Designing a minibinder against the Big-1 domain of YeeJ

A lone tyrosine stood out among the small, aliphatic and polar side chains of this site on the Big-1 domain of YeeJ, an inverse autotransporter adhesin from Escherichia coli O157:H7. The structures and binding effects described here all came from prediction, and none was measured.

Target sequence: VASFIADPSTIAATNSDLSTLKATVEDGSGNLIEGLTVYFALKSGSATLTSLTAVTDQNGIATTSVRGAITGSVTVSAVTTAGGMQTVDITLV

Starting binder, 79 residues: SRYEKIKELRELKEKYEKEKKKMSVKELKELAEKFKKIAKEAGIDFGDFSDVDFSNPEQLEIFELIMKSVIQTLENLLQ

The two are predicted to dock like this:
Amino acid sequence: VASFIADPSTIAATNSDLSTLKATVEDGSGNLIEGLTVYFALKSGSATLTSLTAVTDQNGIATTSVRGAITGSVTVSAVTTAGGMQTVDITLV
Amino acid sequence: SRYEKIKELRELKEKYEKEKKKMSVKELKELAEKFKKIAKEAGIDFGDFSDVDFSNPEQLEIFELIMKSVIQTLENLLQ
């Protein structure tokens, strides 16, 4: 995983406000990888992922979203069998 | 019930944690398929583990993270 972002990185703890999580996967030469499964997992915190997996598109991007009902910090990991785990922090207010 | 499925999934994860150093790749794949089946019965279809190399410790961490996330997701749905 070359990059992993949450947009927005701060959401309301209403269990309805969503942060969009995008993981970009590149090979060792910087080429985007299409068709690779990305596994999203809660590393810490209390939240709900809309999907636990997504397949990278033609731009090498796999997308999911997250919501939660408890204020605090949530960390989500994105991993592939190509390696390079990345994490993002989402703040619930 | 979903509660009973969560209990079954936790038991599988605990068995894996206790025995993973003694389990063959075949046994690991069988445990993963059983986990997937129970999770699907509880409402979570996360695909399969065909991309995961169960002989590689770094890739076993992917399986471990998925098990934790599935159980936590199901627990959140109970609330």

At the start, the binder's third helix lay across the target's strands at Tyr39, Ala41, Leu42, Val79 and Thr81, while a binder loop ran beside Tyr39. Each mutant was made from the best design so far, called the parent.

1. Glutamine 59 in helix 3, which packed against target Thr81 and hydrogen-bonded to its backbone, was changed to serine. The mutant was a poorer predicted binder and was dropped. It could not be placed reliably on the target, perhaps because serine was too small to preserve the Thr81 contact.

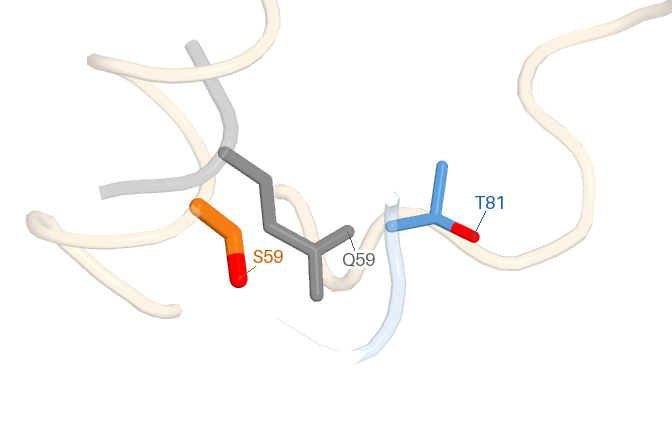
Glutamine 59 to serine beside target Thr81, with the old side chain gray, the new one orange and the target's residues blue. Each close-up shows one of several predicted models, with close polar atoms joined by dashes; the description keeps to bonds found in a majority of the models.

2. Threonine 73 in helix 3, which only grazed target Leu52, was changed to leucine. Predicted binding stayed about level, and the parent was kept. Leucine rested against target Thr48, Leu49 and Leu52, and contacts appeared elsewhere too, so the contacts did not explain the lack of gain.

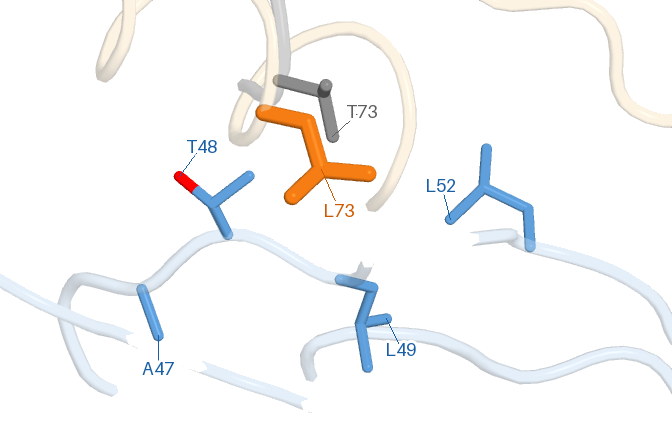
Threonine 73 to leucine, with target Ala47, Thr48, Leu49 and Leu52.

3. Three changes came together: aspartate 48 to tyrosine and valine 52 to threonine in the loop, and glutamine 59 to histidine. The Asp48 backbone had hydrogen-bonded to target Tyr39, Val52 had brushed target Thr81, and Gln59 had bonded to that threonine. This mutant was expected to be a weaker binder and was set aside. No dependable pose emerged, and no single change could be blamed.

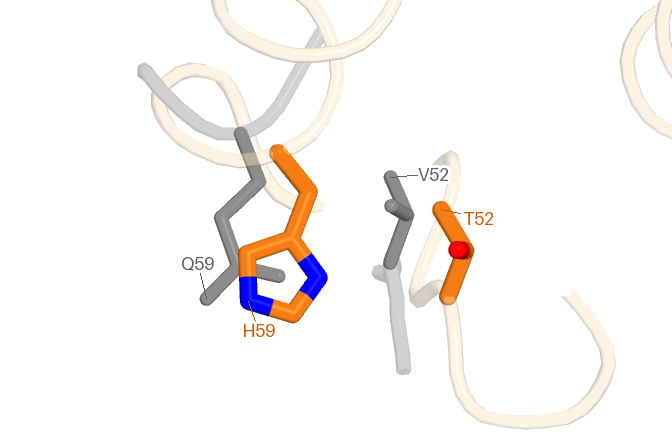
Glutamine 59 to histidine and valine 52 to threonine, with the parent overlaid on the new pose and no target residue near enough to draw.

4. Phenylalanine 46 in the loop was changed to threonine, glutamine 59 to histidine, and leucine 65 in helix 3 to valine. On the target, Phe46 had skimmed Thr53, Gln59 had held Thr81, and Leu65 had just reached Ala41, Ser77, Val79 and Met85. The complex was predicted to be about as stable as before, so the parent stayed. His59 packed against target Thr81 and Val65 against Ala41. Elsewhere, new contacts with target Tyr39 and Leu52 may have offset the hydrogen bonds lost by binder Asp48, Lys68 and Asn76.

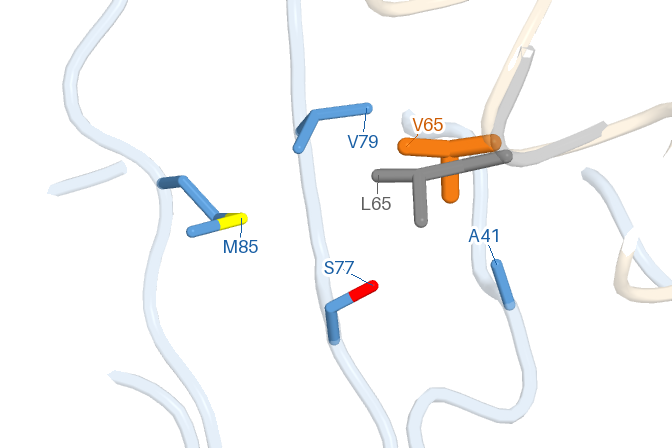
Leucine 65 to valine, with target Ala41, Ser77, Val79 and Met85.

5. Tyrosine 3 in helix 1 was changed to glutamate, and leucine 65 and threonine 73 both to methionine. Tyr3 had no steady target contact, and the other two had only glancing ones. The mutant was a better predicted binder and became the parent. Met65 lay against target Tyr39, Ala41 and Val79, and Met73 against Leu42, Thr48, Leu49 and Leu52, although binder Asp48 and Lys68 lost their hydrogen bonds. Long, flexible methionines plausibly fitted these largely nonpolar patches, but none of the changes was tested alone.

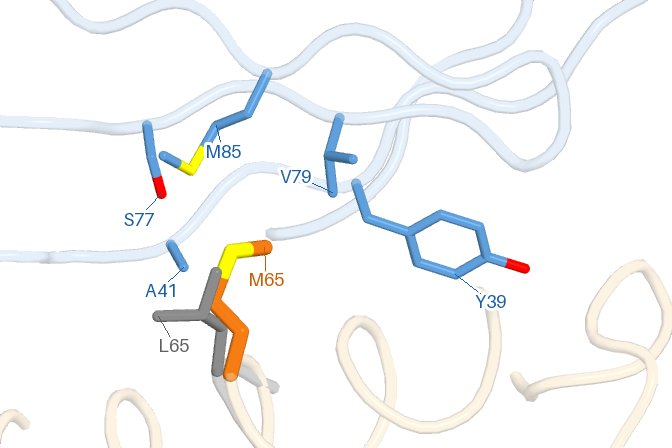
Leucine 65 to methionine, with target Tyr39, Ala41, Ser77, Val79 and Met85.

6. Glutamine 59, still packed against and hydrogen-bonded to target Thr81, was changed to lysine. This was predicted to destabilize the complex greatly and was not kept. The mutant had no trustworthy placement, suggesting that a long, positively charged side chain suited this spot poorly.

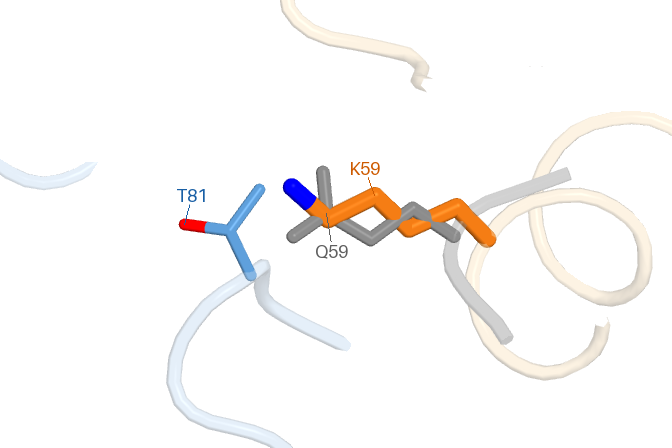
Glutamine 59 to lysine beside target Thr81.

7. Aspartate 48 was changed to leucine, serine 69 in helix 3 to phenylalanine, and the terminal glutamine 79 to leucine. Asp48 and Gln79 had lightly touched target Tyr39 and Ile70, respectively, while Ser69 had sat against target Ala41 and Leu42 and bonded to the Leu42 backbone. A far poorer predicted binder resulted, and the parent stood. The pose was uncertain. A phenyl ring could not replace a hydroxyl's hydrogen bond and may have crowded the strand, though the other changes could have contributed.

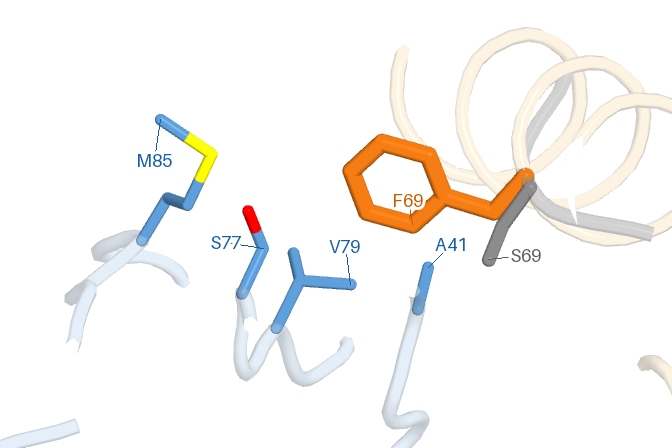
Serine 69 to phenylalanine, with the parent overlaid on the new pose near target Ala41, Ser77, Val79 and Met85.

8. Phenylalanine 46, which in this parent leaned on target Leu52, was changed to proline. Expected to be a slightly stronger binder, the mutant was carried forward. Proline made only faint contact with target Leu52 and Thr53, but the backbone of binder Asp48 regained its hydrogen bond to target Tyr39. The benefit may therefore have come from the shape of the loop.

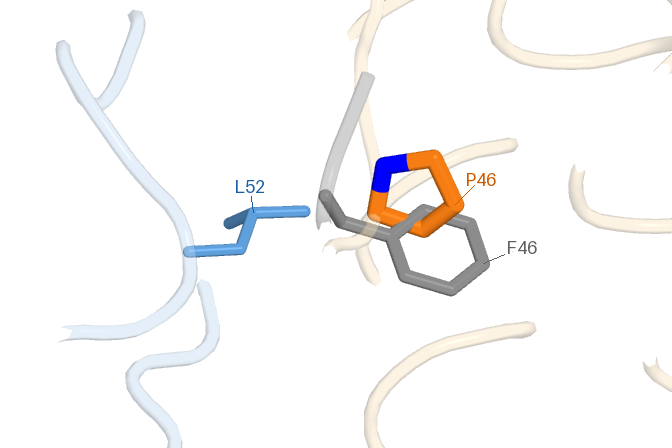
Phenylalanine 46 to proline beside target Leu52.

9. Proline 46, at the fringe of target Leu52 and Thr53, was changed to tyrosine. Predicted binding hardly moved, and proline was retained. Tyr46 packed against target Leu52, and binder Phe49 and Asn76 gained contacts, while Asp48, Ile62 and Ser69 gave some up. The gains and losses apparently cancelled.

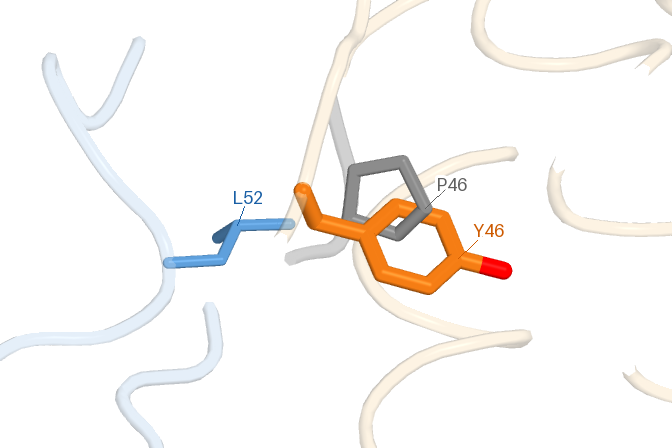
Proline 46 to tyrosine beside target Leu52.

10. Within helix 3, isoleucine 62 was changed to glutamate, methionine 73 to threonine, and asparagine 76 to arginine. On the target, Ile62 had covered Tyr39, Val79 and Thr81, Met73 the leucine-rich patch around Leu49, and Asn76 had met Ser46. Together the changes were predicted to destabilize the complex severely, and they were discarded. No reliable pose remained. Placing a charge against a largely nonpolar surface and shortening residue 73 were both plausible costs, inseparable here from any effect of arginine.

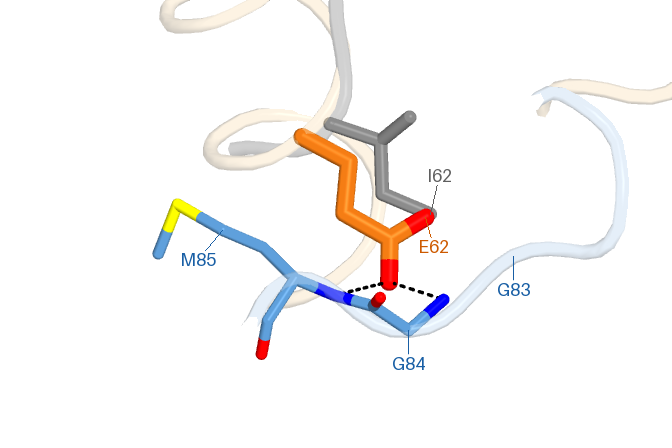
Isoleucine 62 to glutamate, with the parent overlaid on the new pose near target Gly83, Gly84 and Met85.

11. Phenylalanine 49 in the loop was changed to methionine, glutamine 59 to aspartate, and serine 69 to threonine. Their target contacts had been, in order, a light touch on Tyr39, packing against Thr81, and packing against Ala41 and Leu42 with a bond to the latter's backbone. The mutant, a slightly better predicted binder, became the parent. Met49 and Asp59 made the same contacts as their predecessors, while Thr69 kept those of serine and also reached target Leu52. Its extra methyl group may have helped, although that change was not isolated.

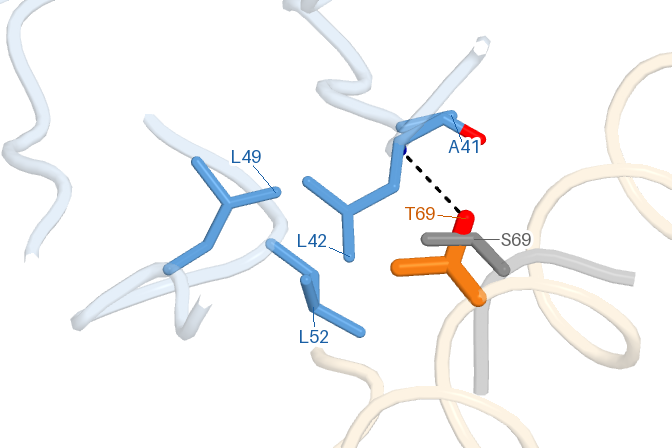
Serine 69 to threonine, with target Ala41, Leu42, Leu49 and Leu52.

12. Glutamine 79, in marginal contact with target Ile70, was changed to leucine. The mutant was expected to bind about as well as the parent and was not adopted. Leucine engaged Ile70 just as faintly, and binder Met65 lost its packing against target Ala41. The chain end was probably too peripheral to reward a hydrophobic residue.

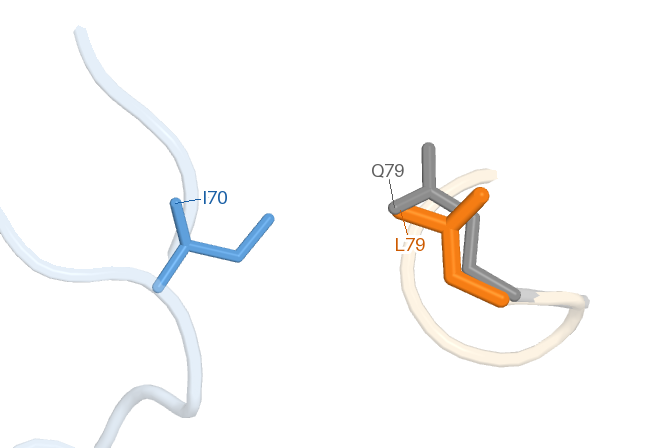
Glutamine 79 to leucine beside target Ile70.

13. Aspartate 59 was changed to glutamine, methionine 73 to valine, and asparagine 76 to arginine. Asp59 had rested on target Thr81 and Met73 on the leucine-rich patch, while Asn76 had hydrogen-bonded to target Ser46 and the Ala47 backbone. Expected to be a much weaker binder, this mutant was dropped. It could not be positioned with confidence. Since glutamine 59 had served in earlier parents, the short valine or the bulky arginine seemed the likelier cause.

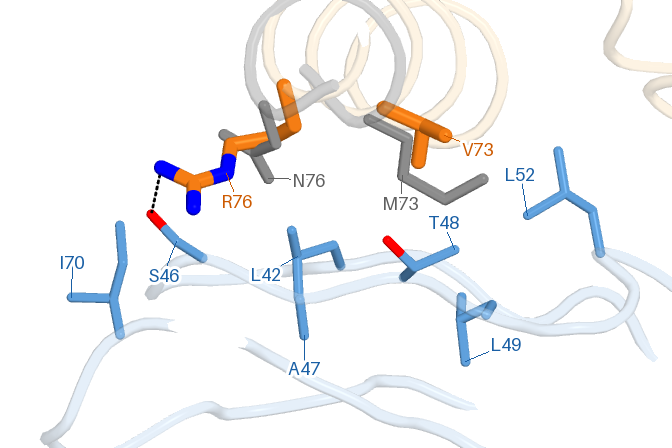
Methionine 73 to valine and asparagine 76 to arginine, with target Leu42, Ser46 through Leu49, Leu52 and Ile70.

14. Glutamine 72 in helix 3, which by now only skirted target Leu42 and Gly45, was changed to asparagine. The predicted stability of the complex was essentially unchanged, and glutamine stayed. Asn72 just reached target Gly45, and binder Asn76 lost its bond to target Ser46, which suggested that neither that bond nor the longer side chain mattered much.

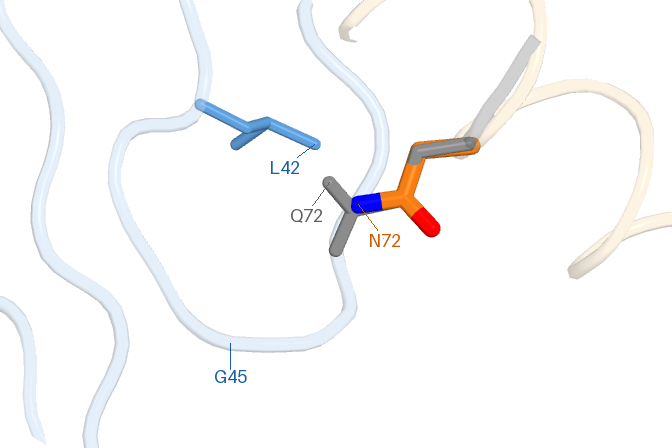
Glutamine 72 to asparagine, with target Leu42 and Gly45.

15. Aspartate 59, lying against target Thr81, was changed to asparagine. The mutant was neither a better nor a poorer predicted binder, so aspartate remained. Asn59 kept the packing and added a hydrogen bond to the Thr81 backbone. A negative charge thus seemed unnecessary here.

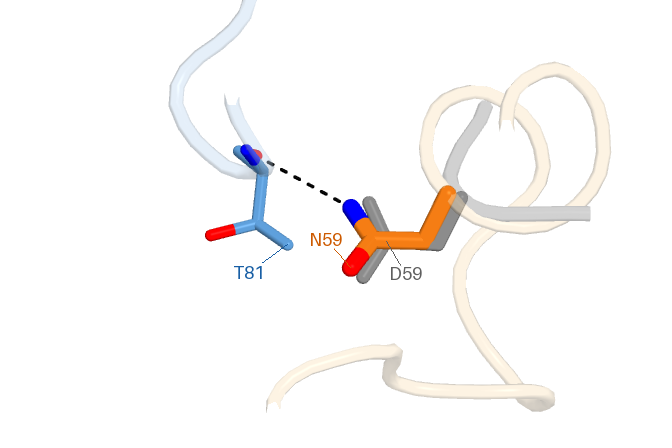
Aspartate 59 to asparagine beside target Thr81.

16. Proline 46 was changed to isoleucine, isoleucine 62 to phenylalanine, and methionine 73 to glutamine. On the target, Pro46 had grazed Leu52 and Thr53, Ile62 had spanned Tyr39, Val79 and Thr81, and Met73 had covered Leu42, Thr48, Leu49 and Leu52. The result was a far poorer predicted binder, and the parent was kept. The pose shifted, with Ile46 making only light contacts and Phe62 missing target Thr81. Gln73 bonded to the backbone of target Leu49 but no longer packed against Leu42 or Leu52. Binder Asp51 also lost a bond to target Thr37 as neighboring contacts rearranged. Poorer nonpolar fit was a likely reason, though it could not be assigned to one change.

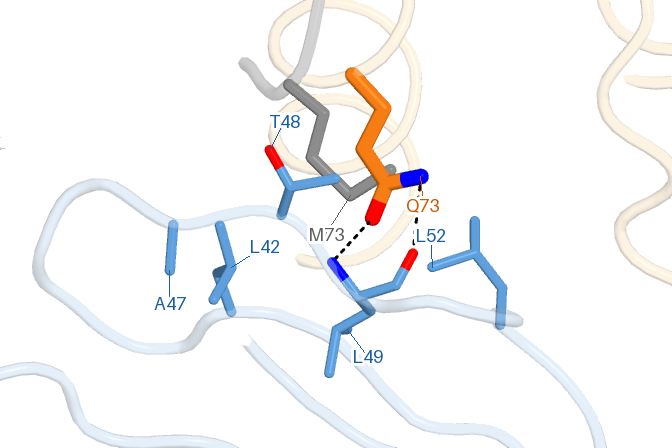
Methionine 73 to glutamine, with target Leu42, Ala47, Thr48, Leu49 and Leu52.

The best design overall was mutant 11, a far better predicted binder than the start, with an interface modelled at moderate confidence. It carried Glu3, Pro46, Met49, Asp59, Met65, Thr69 and Met73.

Final sequence: SREEKIKELRELKEKYEKEKKKMSVKELKELAEKFKKIAKEAGIDPGDMSDVDFSNPEDLEIFEMIMKTVIQMLENLLQ

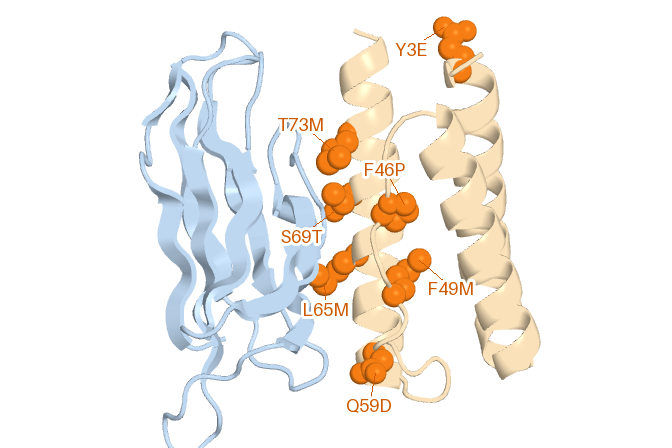
The whole final complex, with the target pale blue, the binder pale orange and the side chains that differ from the start as orange spheres.

The predictions favored a binder with a nonpolar face on helix 3: Ile62, Met65 and Ile66 over the target surface formed by Tyr39, Ala41 and Val79, and a long, flexible Met73 against the leucine-rich patch. They also favored compact polar residues around that face, with Thr69 bonding to the backbone of target Leu42, Asn76 reaching target Ser46 and Ala47, and aspartate or an amide at 59 beside target Thr81. The binder loop added contacts from Asp48 and Val52 to target Tyr39 and from Asp51 to target Thr37, with proline or tyrosine about equally acceptable at 46. The clearest things to avoid were serine and especially lysine at 59. Aromatic residues at 62 or 69, glutamate at 62, short or polar residues at 73 and arginine at 76 also looked unfavorable, although that evidence came only from combined changes.